The site on this bacterial toxin posed a mixed chemical problem: a binder had to cover leucine, valine and aromatic side chains while also accommodating nearby aspartates and exposed backbone. All structures and effects described here were predicted by a structural model and, though plausible, were not verified by experiment.

Target (possibly one domain of the toxin): MKTLSDTHVREVSRCPSPVTIWQTLLIRLLDQHYGLTLNDTPFADERVIEQHIEAGISLCDAVNFLVEKYALVRTDQPGFSTCPRSQLINSIDILRARRATGLMTRDNYRTVNNITLGKYPEAK

Starting binder: PNWIEIVKEAEELNMEGETLREQYIKIIAFRYRVILRMLSEADPEKYERFKNGEDIDVDSISNPRIAGHLRQMKAKYAEYLELLAQ

Predicted starting complex, target first:
């Protein structure tokens, strides 16, 4: 039998902040696709993340700016070989990262979707 | 190659309006820092050698992610030397 203490549901505001959402997804995306940590990049600085969100830059574009700037090569392909495909990430990579980090739940799906697409002020 | 001097130069560069030469230096320095971190986690002996500026043989690295990053850094350095020769 569930107790009243299990009704912490009233704290639905546990959806992470926009900065935390970006940090969580960047950590996953950088590690999975490029073998990097957040601290290897300018996104270690929360002010950099805030500036990107305020500018309406999508998460995908933010990662791809790093890929182009530092000539990153994806590490999630066999042999680290030059691939005919681009070294960039795409929307499917974003969705997979959201799923892997718990950012595709009923409580957060719309908010996270808008934040990652650069629509945060509009969709809040 | 003098990886330490390249990293120091990259730390001093202004990102805005950078030349092609400066772009190469930043790319190489970035990869150096990543390789150094990965070695610190995986191979402390090579970490100390690399940290002190020693050139590590790619074939001596068993971890394919580290070897891949090192190979790419050296390839980018070769491109940089070609740029300087122009």
């Amino acid at each position: 039998m569930k107790t009243l203490s299990d009704t912490h549901v009233r704290e639905v505001s546990r959806c992470p902040s926009p900065v935390t959402i970006w940090q969580t997804l960047l950590i996953r995306l950088l590690d999975q696709h490029y073998g990097l940590t957040l601290n290897d990049t300018p996104f270690a600085d929360e002010r950099v993340i805030e500036q990107h969100i305020e500018a309406g830059i999508s998460l995908c574009d933010a990662v791809n700016f790093l890929v182009e700037k530092y000539a990153l090569v994806r590490t999630d392909q066999p042999g680290f070989s030059t691939c005919p495909r681009s070294q960039l990430i795409n929307s499917i990579d974003i969705l997979r990262a959201r799923r892997a980090t718990g950012l595709m739940t009923r409580d957060n799906y719309r908010t996270v979707n808008n934040i990652t697409l650069g629509k945060y002020p509009e969709a809040k | 190659p003098n990886w330490i001097e390249i990293v120091k130069e990259a730390e001093e560069l202004n990102m805005e309006g950078e030349t092609l030469r400066e772009q190469y230096i930043k790319i190489i320095a970035f990869r150096y820092r990543v390789i150094l971190r990965m070695l610190s986690e995986a191979d402390p002996e090579k970490y100390e050698r690399f940290k002190n500026g020693e050139d590590i043989d790619v074939d001596s690295i068993s971890n394919p992610r580290i070897a891949g990053h090192l190979r790419q850094m050296k390839a980018k350095y070769a491109e940089y030397l070609e740029l300087l020769a122009q």

In the starting model, binder helix 2 laid Ile27, Phe30 and Val34 across a patch around target Leu36, Tyr70 and Leu72, with its Arg31 and Arg37 making polar contacts. Binder helix 4 contributed Arg65 and Gln72. Each mutant was compared with the parent sequence, meaning the best design at that point. All mutations were in the binder.

For methionine in place of Gly68, the model expected binding to fall. The glycine, on helix 4, had no steady target contact, and the mutant could not be placed reliably, so the contacts offered no explanation. The mutation was dropped.

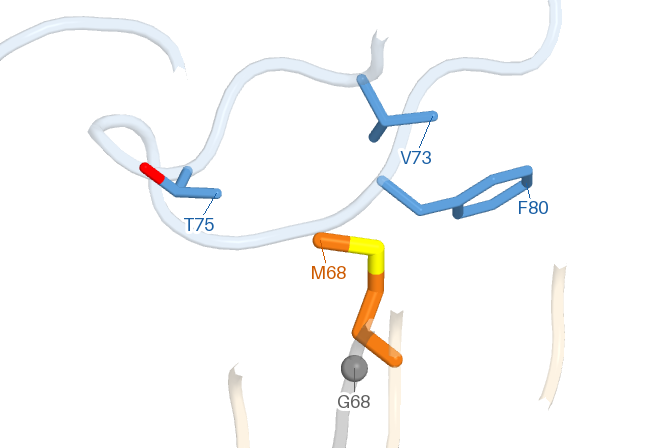
Methionine (orange) in place of Gly68 (gray), with target Val73, Thr75 and Phe80 in blue. These views use one predicted model apiece and draw its polar contacts as dashes; the text counts only contacts that most of the models share.

Introducing isoleucine in place of both Phe30 and Arg37 weakened predicted binding. The ring had rested on target Leu36, Tyr70 and Leu72, while the arginine had formed a salt bridge with target Asp40 and a hydrogen bond to the backbone of target Gly35. Either loss could have mattered. The mutant had no dependable pose and was set aside.

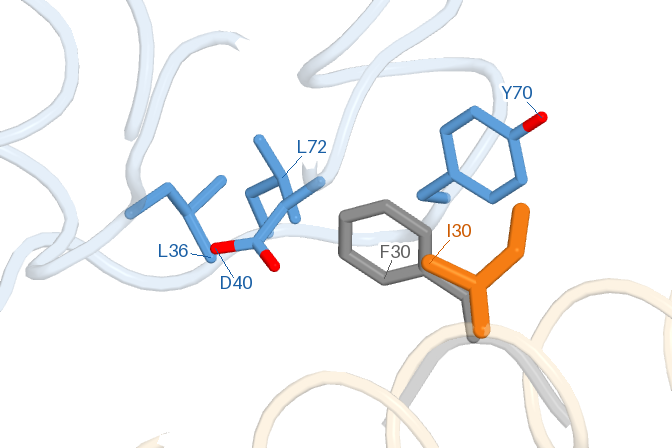
Isoleucine in place of Phe30, laid onto the earlier pose, with target Leu36, Asp40, Tyr70 and Leu72.

Against the parent sequence, aspartate in place of Arg31 with serine in place of Arg37 was predicted to make a poorer binder. Arg31 had hydrogen-bonded to the backbone of target Ala71, and serine was probably too short to replace Arg37 at target Asp40. The pose was uncertain and the effects inseparable; neither mutation was kept.

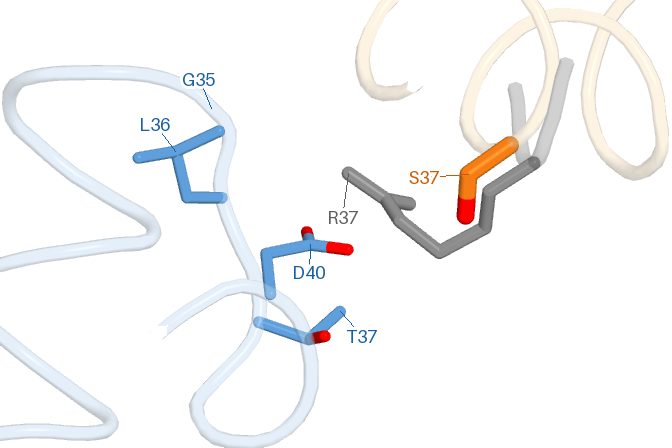
Serine in place of Arg37, with target Gly35, Leu36, Thr37 and Asp40.

For arginine in place of Ala75, the model expected binding to rise, and this mutant became the parent sequence. Neither residue made steady target contact from this helix 4 position, leaving the gain unexplained.

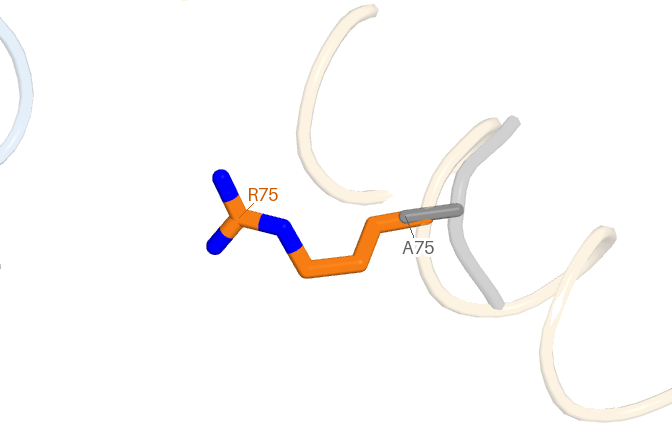
Arginine in place of Ala75, with no target residue close enough to draw.

With methionine in place of Val34, binding was predicted to weaken, so valine stayed. It had nestled against target Leu36 and Asp40, where a longer side chain may not have fitted, although the mutant gave no clear pose to confirm this.

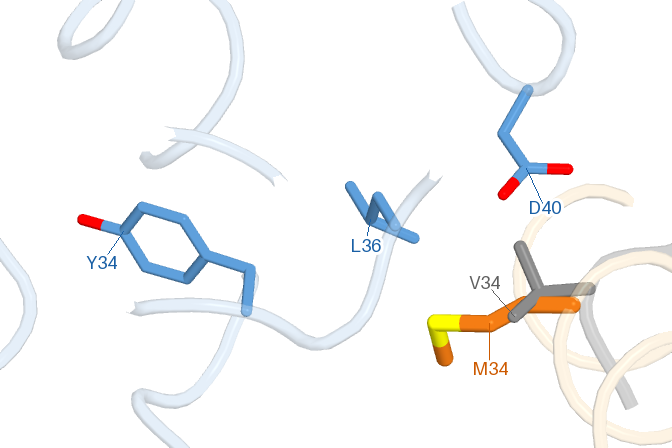
Methionine in place of Val34, with target Tyr34, Leu36 and Asp40.

Glutamate in place of Arg37 was predicted to leave a far poorer binder and was discarded. The model could not settle on a pose. The likely cause was charge reversal, which exchanged the salt bridge to target Asp40 for repulsion between carboxylates.

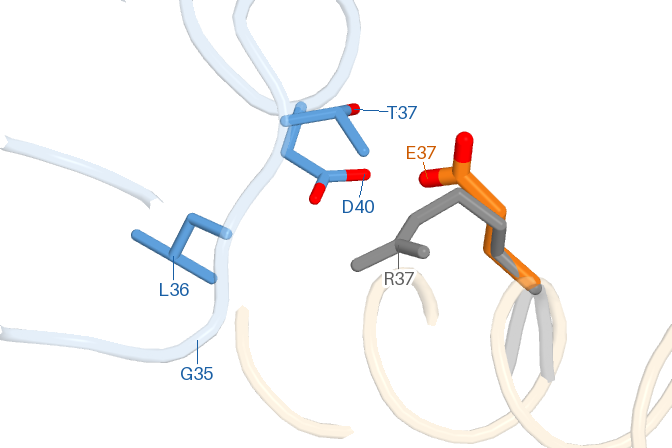
Glutamate in place of Arg37, laid onto the earlier pose, with target Gly35, Thr37 and Asp40.

For leucine in place of Arg65, the model expected binding to hold. Leucine gave up a salt bridge and a backbone hydrogen bond to target Asp31, but still touched target Gly35 and added target Thr75. The new packing may have offset the polar losses. The parent sequence stood.

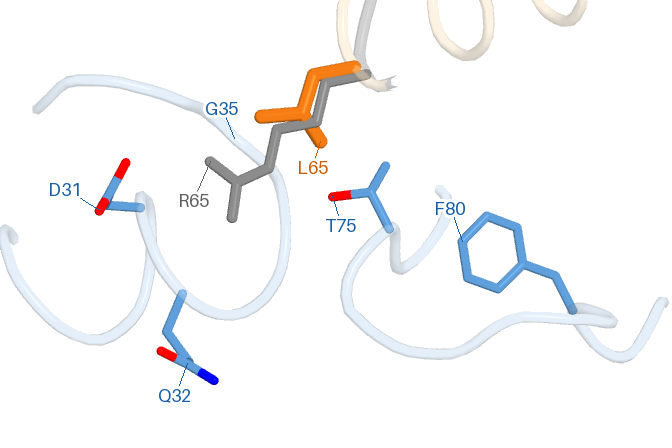
Leucine in place of Arg65, with target Asp31, Gly35 and Thr75.

Introducing aspartate in place of Phe30 and glutamate in place of Arg65 greatly weakened predicted binding, and both were dropped. No reliable pose emerged. One carboxylate would have faced the hydrophobic patch and the other target Asp31, so either could have been costly.

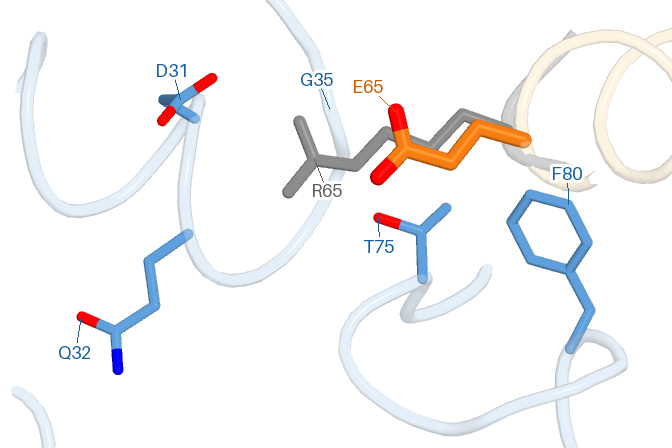
Glutamate in place of Arg65, laid onto the earlier pose, with target Asp31, Gln32 and Gly35.

Isoleucine in place of Gly68 was predicted to make a far better binder and was carried forward. Where glycine had only grazed target Phe80, isoleucine lay against target Thr75, and binder Arg37 regained its hydrogen bond to the backbone of target Gly35. Since methionine had fared worse here, the benefit probably depended on a compact, branched shape as well as hydrophobicity.

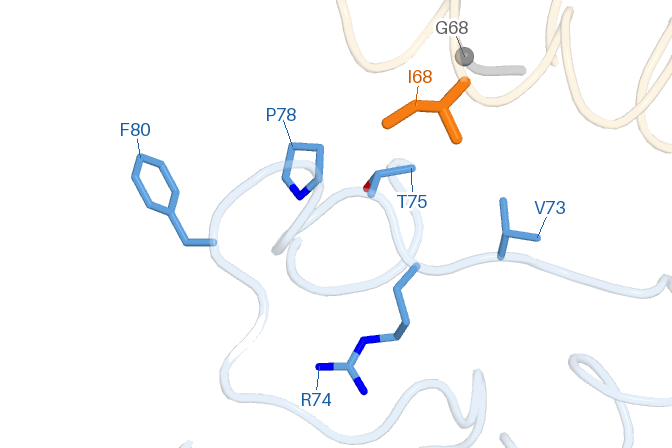
Isoleucine in place of Gly68, with target Val73, Thr75 and Phe80.

For asparagine in place of Val34, the model expected binding to fall sharply. Asparagine still met target Leu36 and Asp40, and binder Phe30 now reached that aspartate too. Burying an amide without good hydrogen-bond partners was the probable cost, and valine was retained.

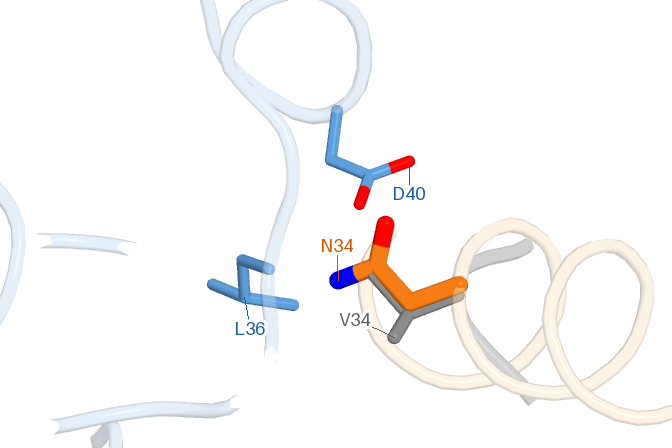
Asparagine in place of Val34, with target Leu36 and Asp40.

With asparagine in place of Gln72, predicted binding improved, giving a new parent sequence. Both amides leaned from helix 4 onto target Val73, but binder Arg31 gained a hydrogen bond to the backbone of target Tyr70. The shorter side chain may have let the binder seat more closely.

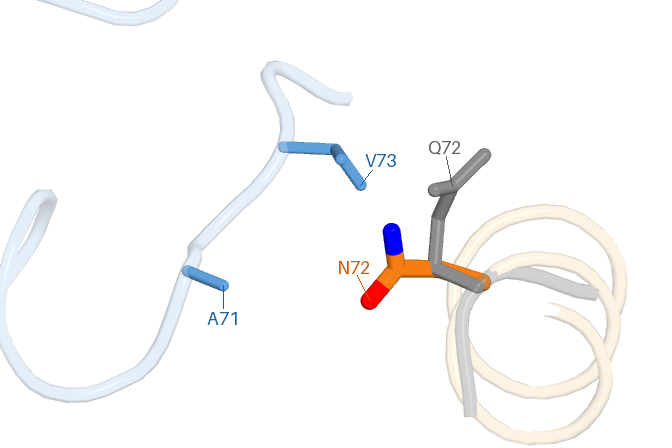
Asparagine in place of Gln72, with target Ala71 and Val73.

Isoleucine in place of Phe30, on its own, was predicted to leave a much poorer binder and was not kept. It still touched target Leu36, Tyr70 and Leu72, but the pose shifted. Binder Met15 reached target Thr41 and Pro42, and binder Glu18 paired with target Lys69. Meanwhile, binder Val34 and Arg37 lost their packing against target Asp40, and binder Arg31 its bond to target Tyr70. The flat ring had apparently helped hold helix 2 in position.

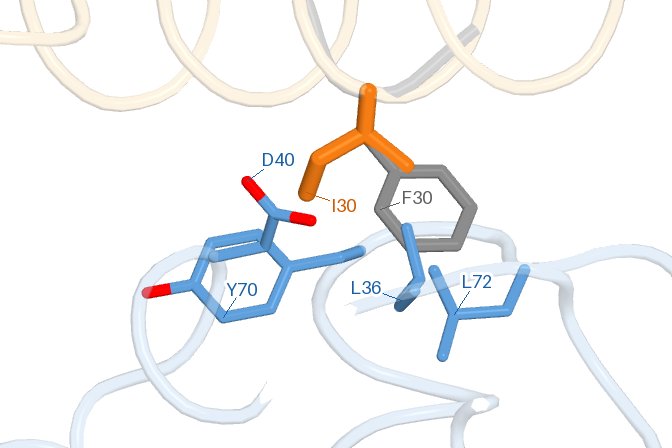
Isoleucine in place of Phe30, with the old binder laid onto the new pose beside target Leu36, Tyr70 and Leu72.

For tryptophan in place of Phe30, the model expected a steep drop in binding. The indole kept the same three hydrophobic partners and added a hydrogen bond to the backbone of target Asp40, so the contacts did not explain the loss. The larger ring may have fitted awkwardly. Phenylalanine stayed.

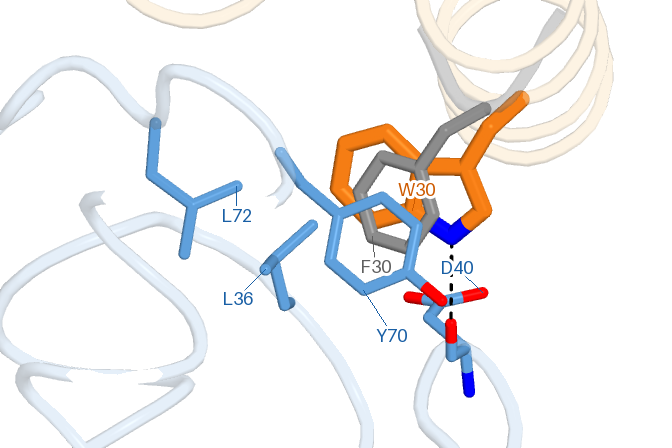
Tryptophan in place of Phe30, with target Leu36, Asp40, Tyr70 and Leu72.

Introducing leucine in place of Arg65 with tyrosine in place of Lys76 weakened modelled binding severely, and neither was adopted. Leucine kept target Thr75 but lost target Asp31 and Gly35, while tyrosine pressed on target Ala71, which lysine had only brushed. Binder Arg31 and Arg37 lost hydrogen bonds to the target backbone, and binder His69 left target Thr75. Leucine's earlier neutrality cast suspicion on tyrosine, but that result came from a different parent sequence.

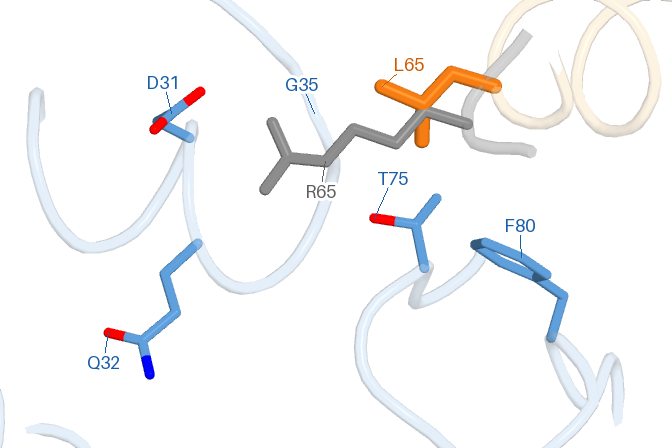
Leucine in place of Arg65, with target Asp31, Gly35 and Thr75.

Glycine in place of Met15 together with glutamine in place of Arg31 was predicted to make a far better binder, and both entered the parent sequence. Glycine removed a binder loop's glancing contact with target Lys69. Glutamine preserved the hydrogen bonds to the backbone of target Tyr70 and Ala71 but no longer touched target Leu72. Binder Phe30, Arg37 and Ile68 gained contacts with target Asp40, Thr37 and Phe80, respectively. This suggested a snugger fit, for which neither mutation could be credited alone.

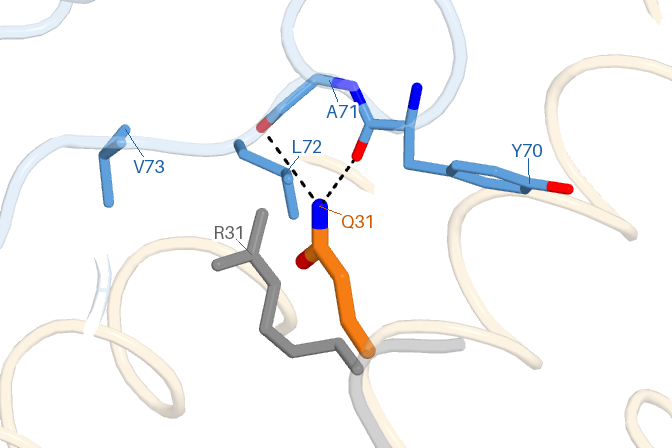
Glutamine in place of Arg31, with target Tyr70, Ala71 and Leu72.

For leucine in place of Ile68, the model expected binding to stay about the same. Both isomers covered target Thr75 and Phe80, suggesting that the exact branch point mattered little. Isoleucine remained.

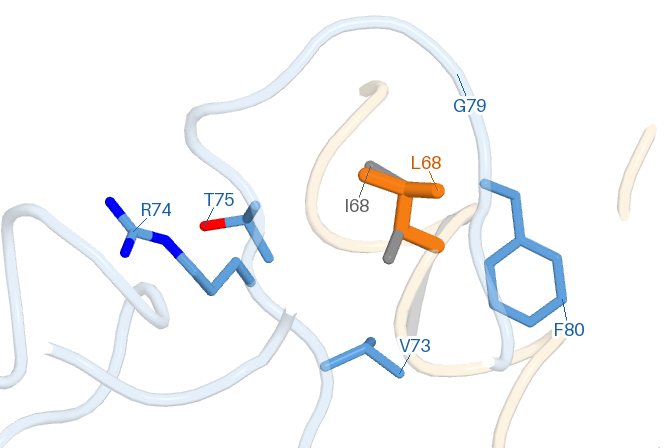
Leucine in place of Ile68, with target Val73, Thr75 and Phe80.

With glutamate in place of Arg37 and histidine in place of Arg75, binding was predicted to weaken, and the parent sequence stood. Glutamate lost the arginine's hold on target Gly35, Thr37 and Asp40. Histidine kept the contact that Arg75 by then made with target Thr82, and binder Ile68 added target Val73. Charge reversal was the likelier cause, given its earlier effect alone, though histidine's share was unknown.

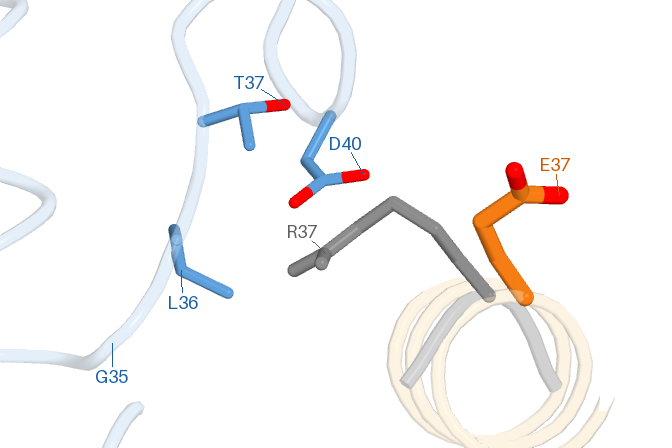
Glutamate in place of Arg37, with target Gly35, Thr37 and Asp40.

The best design overall carried Gly15, Gln31, Ile68, Asn72 and Arg75, and was predicted to bind far better than the starting binder, with a confidently modelled interface.

Final binder: PNWIEIVKEAEELNGEGETLREQYIKIIAFQYRVILRMLSEADPEKYERFKNGEDIDVDSISNPRIAIHLRNMKRKYAEYLELLAQ

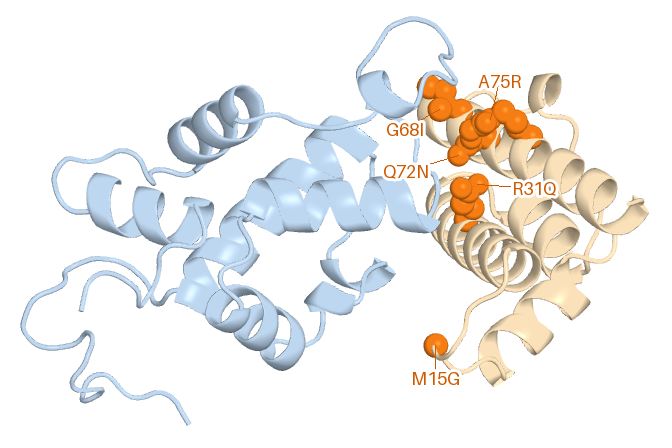
The final complex, with the target pale blue, the binder pale orange and side chains that differ from the start as orange spheres.

On binder helix 2, the predictions favored a closely sized hydrophobic core with polar edges. Phe30 covered target Leu36, Tyr70 and Leu72, flanked by the small, nonpolar Val34 and by Ile27, which was never varied. Arg37 supplied a long, positive side chain for target Asp40, and Gln31 a hydrogen-bond donor for the target backbone, though glutamine was tested only alongside Gly15.

On binder helix 4, they favored isoleucine or leucine at 68 against target Thr75 and Phe80, a short amide at 72 beside target Ala71 and Val73, and arginine at 75 near target Thr82. Binder Arg65 paired with target Asp31, although leucine was tolerated there in one background. The predictions argued against isoleucine or tryptophan at binder position 30, a long or polar residue at 34, negative charge at 37, methionine at 68, and leucine at 65 combined with tyrosine at 76.